Fitting a small helical binder to a nucleotidyltransferase

How does a binder grip a surface where greasy and polar groups sit side by side? This site on a putative nucleotidyltransferase from Ignavibacterium album mixed aromatic rings with hydroxyls, carboxylates and exposed backbone. Covering the rings can pay, but burying a polar group without a partner has a cost.

The target sequence: MITNETLNIIIKEVELLSREIFRDNLEKVILFGSYARGDFDSESDIDVAVLLNLEEAALNNYFDEISQVSTDLSLKYGIMISILLVSNKTFYTYKDVLPFYKNFIKEGKVYYGRS

The starting binder, 66 residues with two helices: DPAERAERIVRRQAIHYSLQKALSLFIVAIEELAEDADDEDEEIVDELFEIADELQAEIARFRRRR

The predicted pose of the binder on its target:
């Protein structure tokens, strides 16, 4: 199991790499899933959502690079780190109606937000 | 075994991002259908978005399993 200190370091690395890749399109970095809820175990992934001011179709341009980032970080820390790319349009359209997106509001912990 | 763990991480990440790509394309297709939808098609569009939302949740659950 990782410490809270290590968890915060991992999320900060995700934030910094996401700011480098997405620049002005990066809106938020949100911890979600079992680590946000506090019910994680030794097999649990670290789930981080990266909310982007990009349309859903544009996300396809980034999956290969994000896959590489996520794999490199996971190997570095010996734990599965999953980075979910989220289109802001999709998220804000459905956040009040679709269960998956509603859970981001309920359980998510915002680590980075553009003001 | 560290080598086996690393190999599992690489394999699971590849699967995870393949599934996310597929789901993203599905969402794009639903959005295009929604732009063309009339009142008769609105229920179908809503159902497809609910399926996409369920798939997103299942992909997250699958990642937590090995």

All structures and outcomes here were computed from models of the interface, and none was measured. Swapped residues always belong to the binder, and the partners they touch belong to the target.

The first candidate put threonine in place of Arg12, leucine in place of Gln13 and alanine in place of Val28. Arg12 had touched Met80, Gln13 had hydrogen-bonded to Ser70, Ser74 and nearby backbone, and Val28 had met Glu56 and Ala57. The candidate was predicted to outbind the start and became the working design. Leu13 lay against Ser70, Thr71 and Met80, while the other two kept their partners. Perhaps glutamine's bonds had not repaid the cost of shedding water.

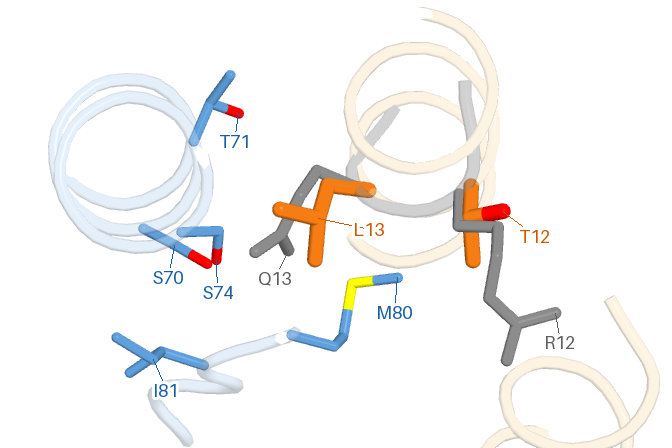
Leucine in place of Gln13 and threonine in place of Arg12 near Ser70, Thr71 and Met80, with old side chains gray, new ones orange and target residues blue. Throughout, dashed lines are the polar contacts of just the one model drawn; the text follows the consensus of the predictions, so the two can differ.

Next came glutamate in place of Gln20, lysine in place of Ser24 and histidine in place of Gln56. The old residues had touched Phe63, hydrogen-bonded to Glu56 and leaned on Phe100, respectively. Predicted binding was far weaker. Lys24 formed a salt bridge with Glu56, but Glu20 only grazed Phe63. Charges beside that ring may have been costly to bury.

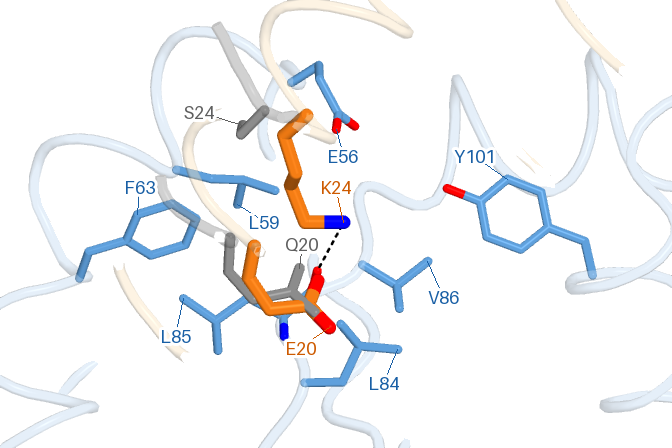
Lysine in place of Ser24 and glutamate in place of Gln20, near Glu56, Leu59 and Phe63.

Another candidate had isoleucine in place of Val10, leucine in place of Glu31 and tyrosine in place of Gln56. Val10 had touched Leu75 and Gln56 had touched Phe100, while Glu31 had hydrogen-bonded to Thr90 near the like-charged Glu56. Modelled binding weakened. Leu31 reached Tyr94, but the binder's Asp53 lost packing against Leu98 and Phe100, possibly crowded by the new tyrosine.

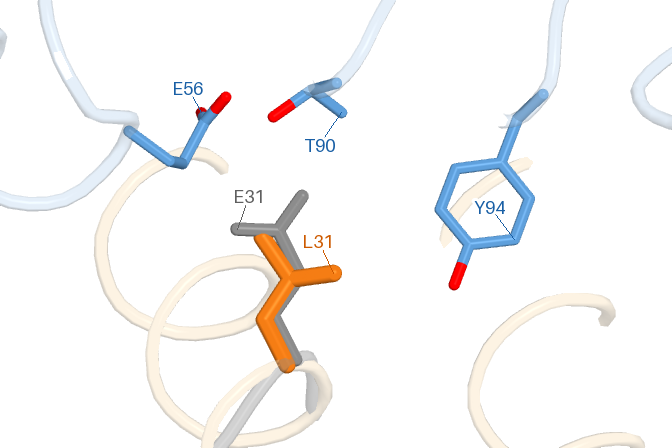
Leucine in place of Glu31, beside Glu56, Thr90 and Tyr94.

Arginine in place of Ile9 came with phenylalanine in place of Tyr17 and glutamate in place of Lys21. Ile9 had covered Ser74, Leu75 and Met80, Tyr17 had hydrogen-bonded to Ser70 and the Ile83 backbone, and Lys21 had touched Phe63. Engagement likely faded sharply. Phe17 still packed but, lacking a hydroxyl, made neither bond, and Arg9 left Ser74 and Leu75. Either loss could have mattered.

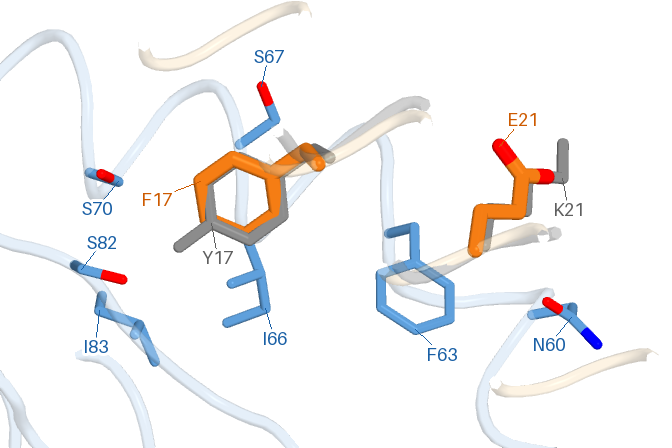
Phenylalanine in place of Tyr17 and glutamate in place of Lys21, near Phe63, Ser70 and Ile83.

Then came phenylalanine in place of Leu13, aspartate in place of Glu35 and lysine in place of Arg63. Leu13 had covered Ser70, Thr71 and Met80, Glu35 had brushed Lys89, and Arg63 had paired with Asp45 and Asp47. The candidate appeared to match the working design in the models and was not kept. Phe13 spread onto Ser74 and Ile81, and Lys63 preserved the salt bridges, suggesting that positive charge sufficed there.

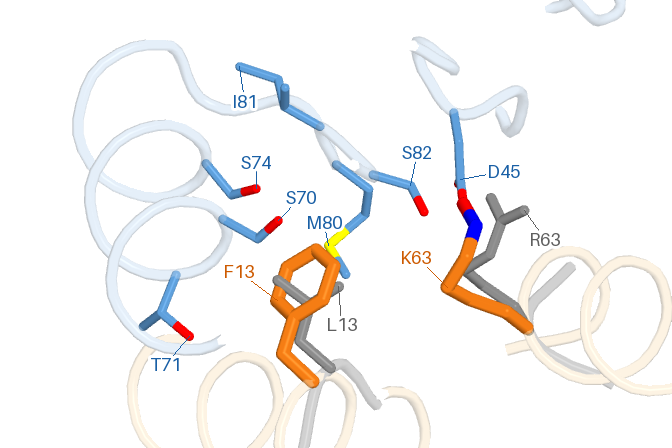
Phenylalanine in place of Leu13 and lysine in place of Arg63, with Asp45, Ser70 and Met80.

The next swaps were leucine in place of Lys21, arginine in place of Leu25 and alanine in place of Gln56, residues that had rested on Phe63, Asn60 and Phe100, respectively. Predicted binding was weaker. Leu21 added Asn60 and Ala56 still met Phe100, but Arg25 scarcely reached Asn60. These modest shifts offered no clear explanation.

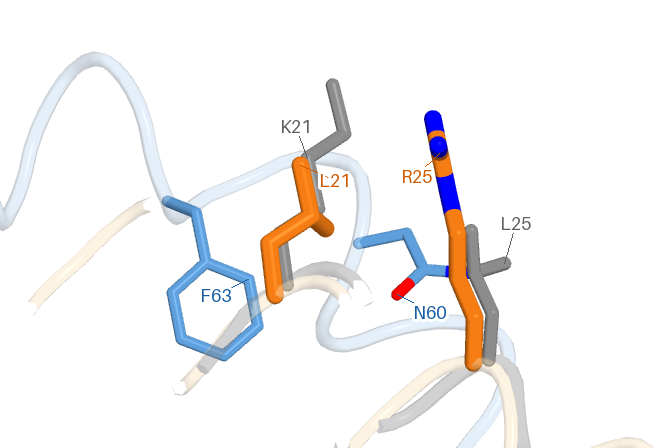
Leucine in place of Lys21 and arginine in place of Leu25, beside Asn60 and Phe63.

Tyrosine in place of His16 was combined with isoleucine in place of Glu31 and histidine in place of Ala57. His16 had hydrogen-bonded to Ser82 and Glu31 to Thr90, while the binder's Ala57 had no steady partner. The swaps were expected to make a stronger binder, and this became the working design. Tyr16 lay on Ser82, Ile31 on Glu56, Thr90 and Tyr94, and His57 on Phe100. Added packing and relief of the repulsion with Glu56 plausibly helped, though leucine at 31 had not rescued its own candidate.

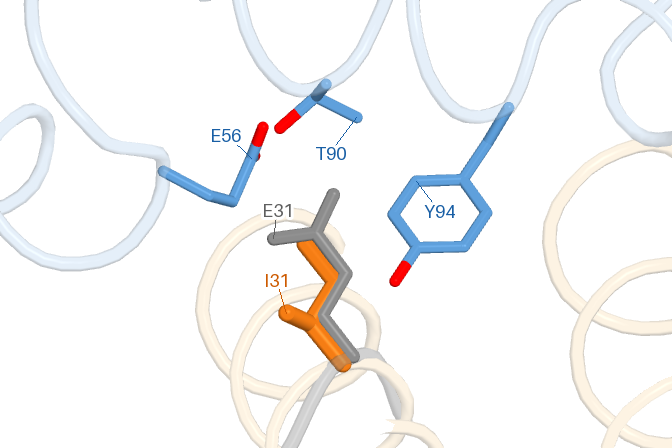
Isoleucine in place of Glu31, among Glu56, Thr90 and Tyr94.

After that came glutamate in place of Ala6, lysine in place of Arg65 and histidine in place of Arg66. Ala6 had skimmed Leu75, and neither arginine had a steady partner. Engagement likely held level, so the working design stood. Glu6 touched Leu75 and the tail stayed free, as might be expected at an interface's edges.

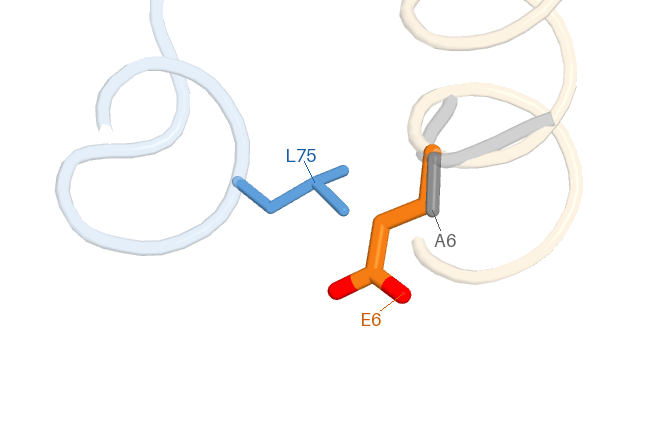
Glutamate in place of Ala6, next to Leu75.

Another candidate used asparagine in place of Ala6, valine in place of Ile9 and phenylalanine in place of Leu13, all along the patch from Ser70 to Met80. It was predicted to match the working design and was not adopted. Asn6 and Val9 both touched Leu75, and Phe13 reached Ile81 and Ser82. The patch seemed to accept nonpolar side chains of different sizes.

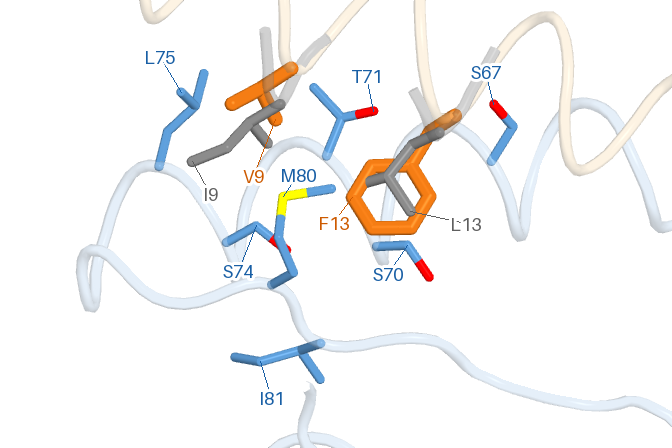
Phenylalanine in place of Leu13 and valine in place of Ile9, near Thr71, Leu75 and Met80.

Threonine in place of Tyr17 arrived with histidine in place of Leu25 and valine in place of Phe49. Tyr17 had bridged Ser70 and Ile83, Leu25 had met Asn60, and Phe49 had covered Tyr94, Val97 and Leu98. Computed binding was much weaker. Thr17 hydrogen-bonded to Ser67 and His25 to Asn60, but tyrosine's bonds vanished and Val49 missed Val97. Short side chains probably could not reach as far as the rings had.

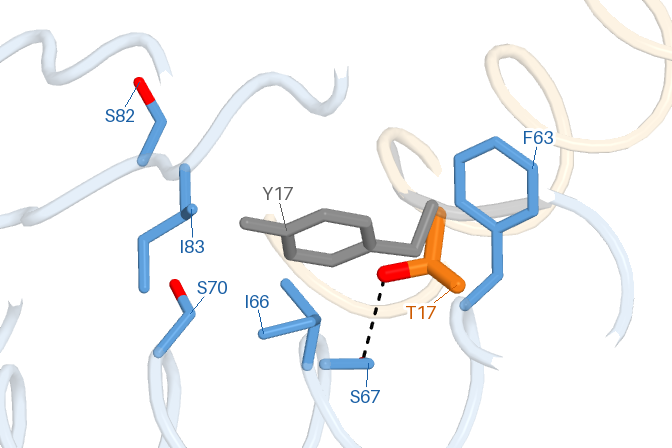
Threonine in place of Tyr17, with Ser67, Ser70 and Ile83.

Next were arginine in place of Phe49, valine in place of His57 and lysine in place of Arg66. Phe49 had lain across Tyr94, Val97 and Leu98, His57 had touched Phe100, and Arg66 had been free. The swaps were expected to leave a weaker binder. Arg49 retained only Tyr94 and Val57 hardly met Phe100, so lost cover over this greasy region was a likely cause.

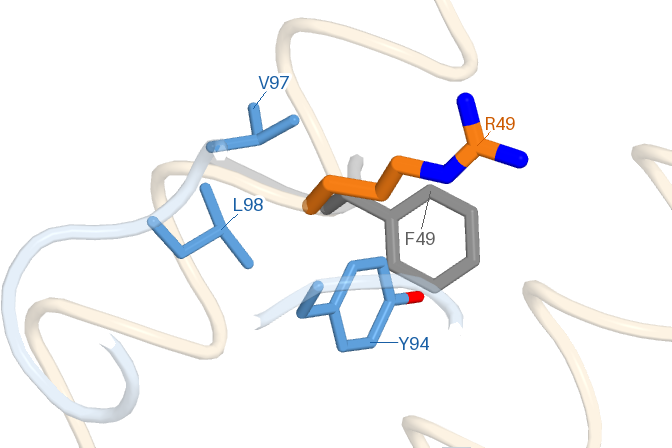
Arginine in place of Phe49, near Tyr94, Val97 and Leu98.

Valine in place of Leu13 joined lysine in place of Tyr17 and tyrosine in place of Arg63. Leu13 and Tyr17 had both contacted Ser70, and Arg63 had paired with Asp45 and Asp47. Engagement likely declined. Both replacements on the first helix left Ser70, and Tyr63 could not form salt bridges. A new bridge from Lys17 to Asp64 apparently did not compensate.

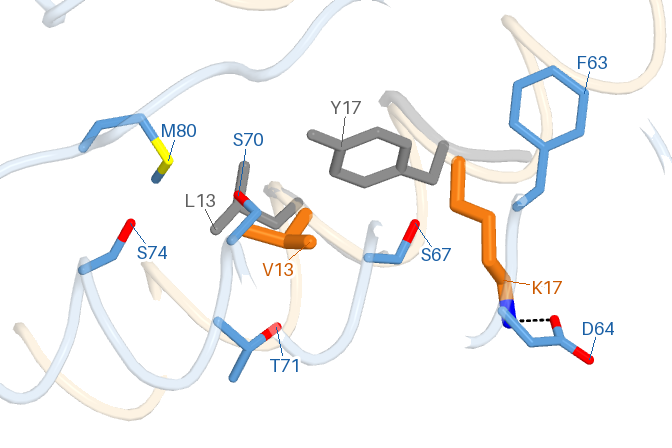
Lysine in place of Tyr17 and valine in place of Leu13, near Asp64, Ser67 and Ser70.

Then came phenylalanine in place of Ile9, lysine in place of Tyr17 and serine in place of Ala28. Ile9 had met Leu75 and its neighbours, Tyr17 had bonded to Ser70 and Ile83, and Ala28 had faced Glu56 and Ala57. The candidate was predicted to underperform the working design badly. Its position on the target was too uncertain to read contacts from, though the setback fitted the other candidates lacking Tyr17.

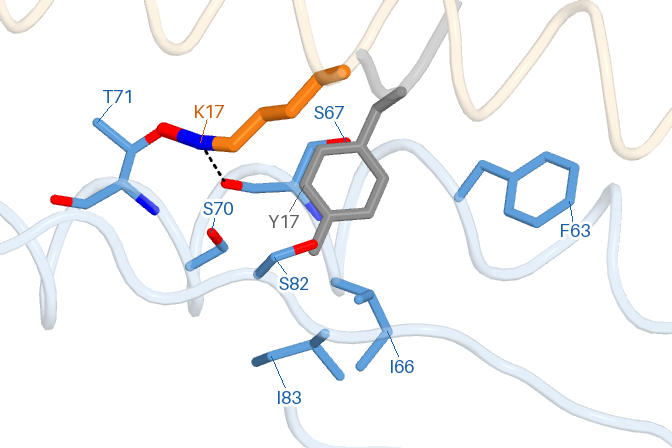
Lysine in place of Tyr17, with Ser67, Ser70 and Ile83.

Another candidate carried leucine in place of Ile9, tryptophan in place of Ala34 and tryptophan in place of Arg63. Ile9 had covered Ser74, Leu75 and Met80, Ala34 had grazed Tyr94, and Arg63 had bridged to Asp45 and Asp47. Predicted binding was weaker. Trp34 settled on Tyr94, but Leu9 kept only Met80 and the salt bridges disappeared. Those losses probably outweighed the added ring contact.

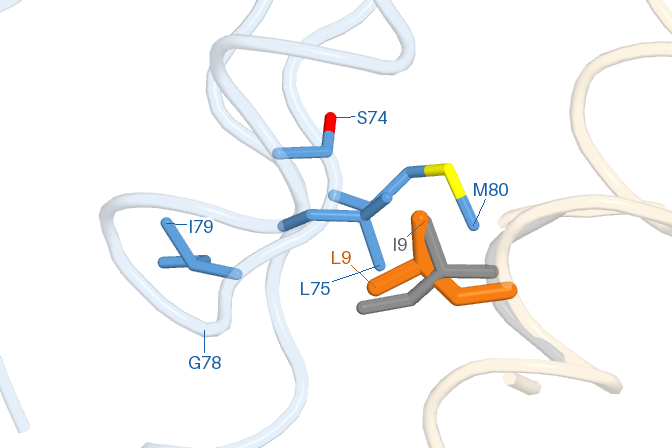
Leucine in place of Ile9, near Ser74, Leu75 and Met80.

Tyrosine in place of Arg5 came with methionine in place of Leu25 and tyrosine in place of Arg64. Arg5 had hydrogen-bonded to the Gly78 backbone, Leu25 had touched Asn60, and Arg64 had sat near the like-charged Arg37. The result was expected to be an equally good binder and was not kept. Tyr5 and Met25 took over the old contacts, and removing the repulsion seemed to bring little.

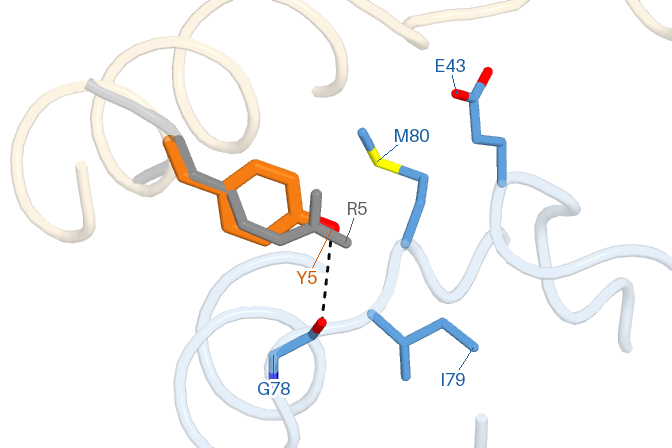
Tyrosine in place of Arg5, beside Gly78 and Met80.

Valine in place of Thr12 was paired with lysine in place of Ser18 and methionine in place of Ala60. Thr12 had touched Met80, Ser18 had no steady partner, and Ala60 had met Phe100. Engagement likely intensified, and this became the working design. Val12 stayed on Met80, Lys18 remained free, and Met60 spanned Phe32 and Phe100. Methionine's flexible, nonpolar reach was a plausible contributor, though it was never tested alone.

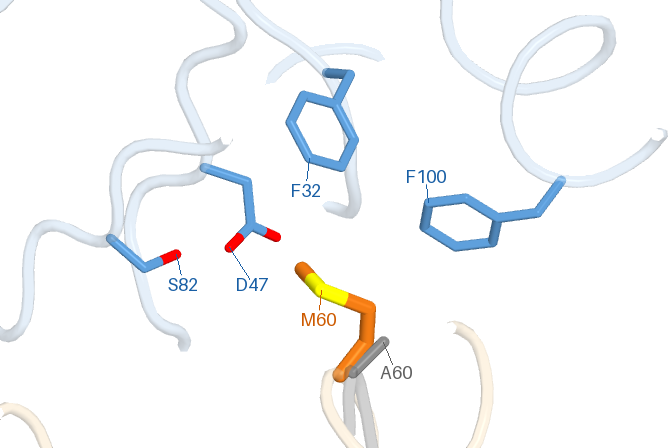
Methionine in place of Ala60, near Phe32 and Phe100.

That candidate was the best overall, with a confidently modelled interface and far stronger predicted binding than the start. It carried Val12, Leu13, Tyr16, Lys18, Ala28, Ile31, His57 and Met60.

The final sequence: DPAERAERIVRVLAIYYKLQKALSLFIAAIIELAEDADDEDEEIVDELFEIADELQHEIMRFRRRR

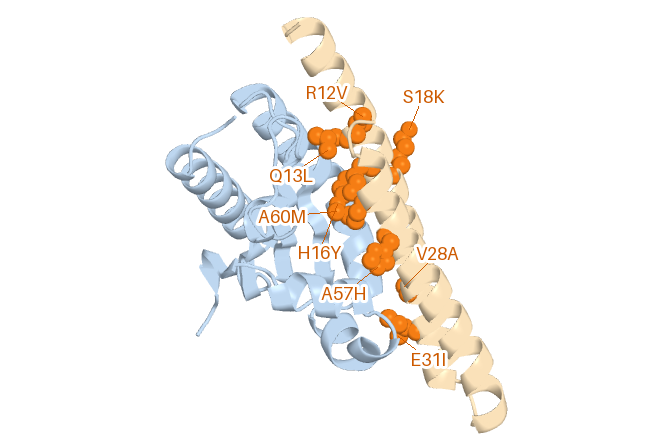
The final complex, with the target pale blue, the binder pale orange and side chains that differ from the start as orange spheres.

Because swaps always came in groups, lessons about single positions remained inferences. On the binder's first helix, the predictions favored tyrosine at 17, its hydroxyl able to reach the target's Ser70 and Ile83 backbone. Around it they favored nonpolar side chains: isoleucine or valine at 9 against Leu75, leucine or phenylalanine at 13 against Thr71 and Met80, and isoleucine at 31 against Tyr94. On the second helix they favored phenylalanine at 49, histidine at 57 and methionine at 60 over the target's greasy patches, glutamine at 56, and a positive charge at 63 facing Asp45 and Asp47. The binder's ends tolerated variety. The changes to avoid, by these predictions, were replacing Tyr17 or Phe49, putting a neutral ring at 63, and introducing charges at 20 and 24 beside the target's Phe63.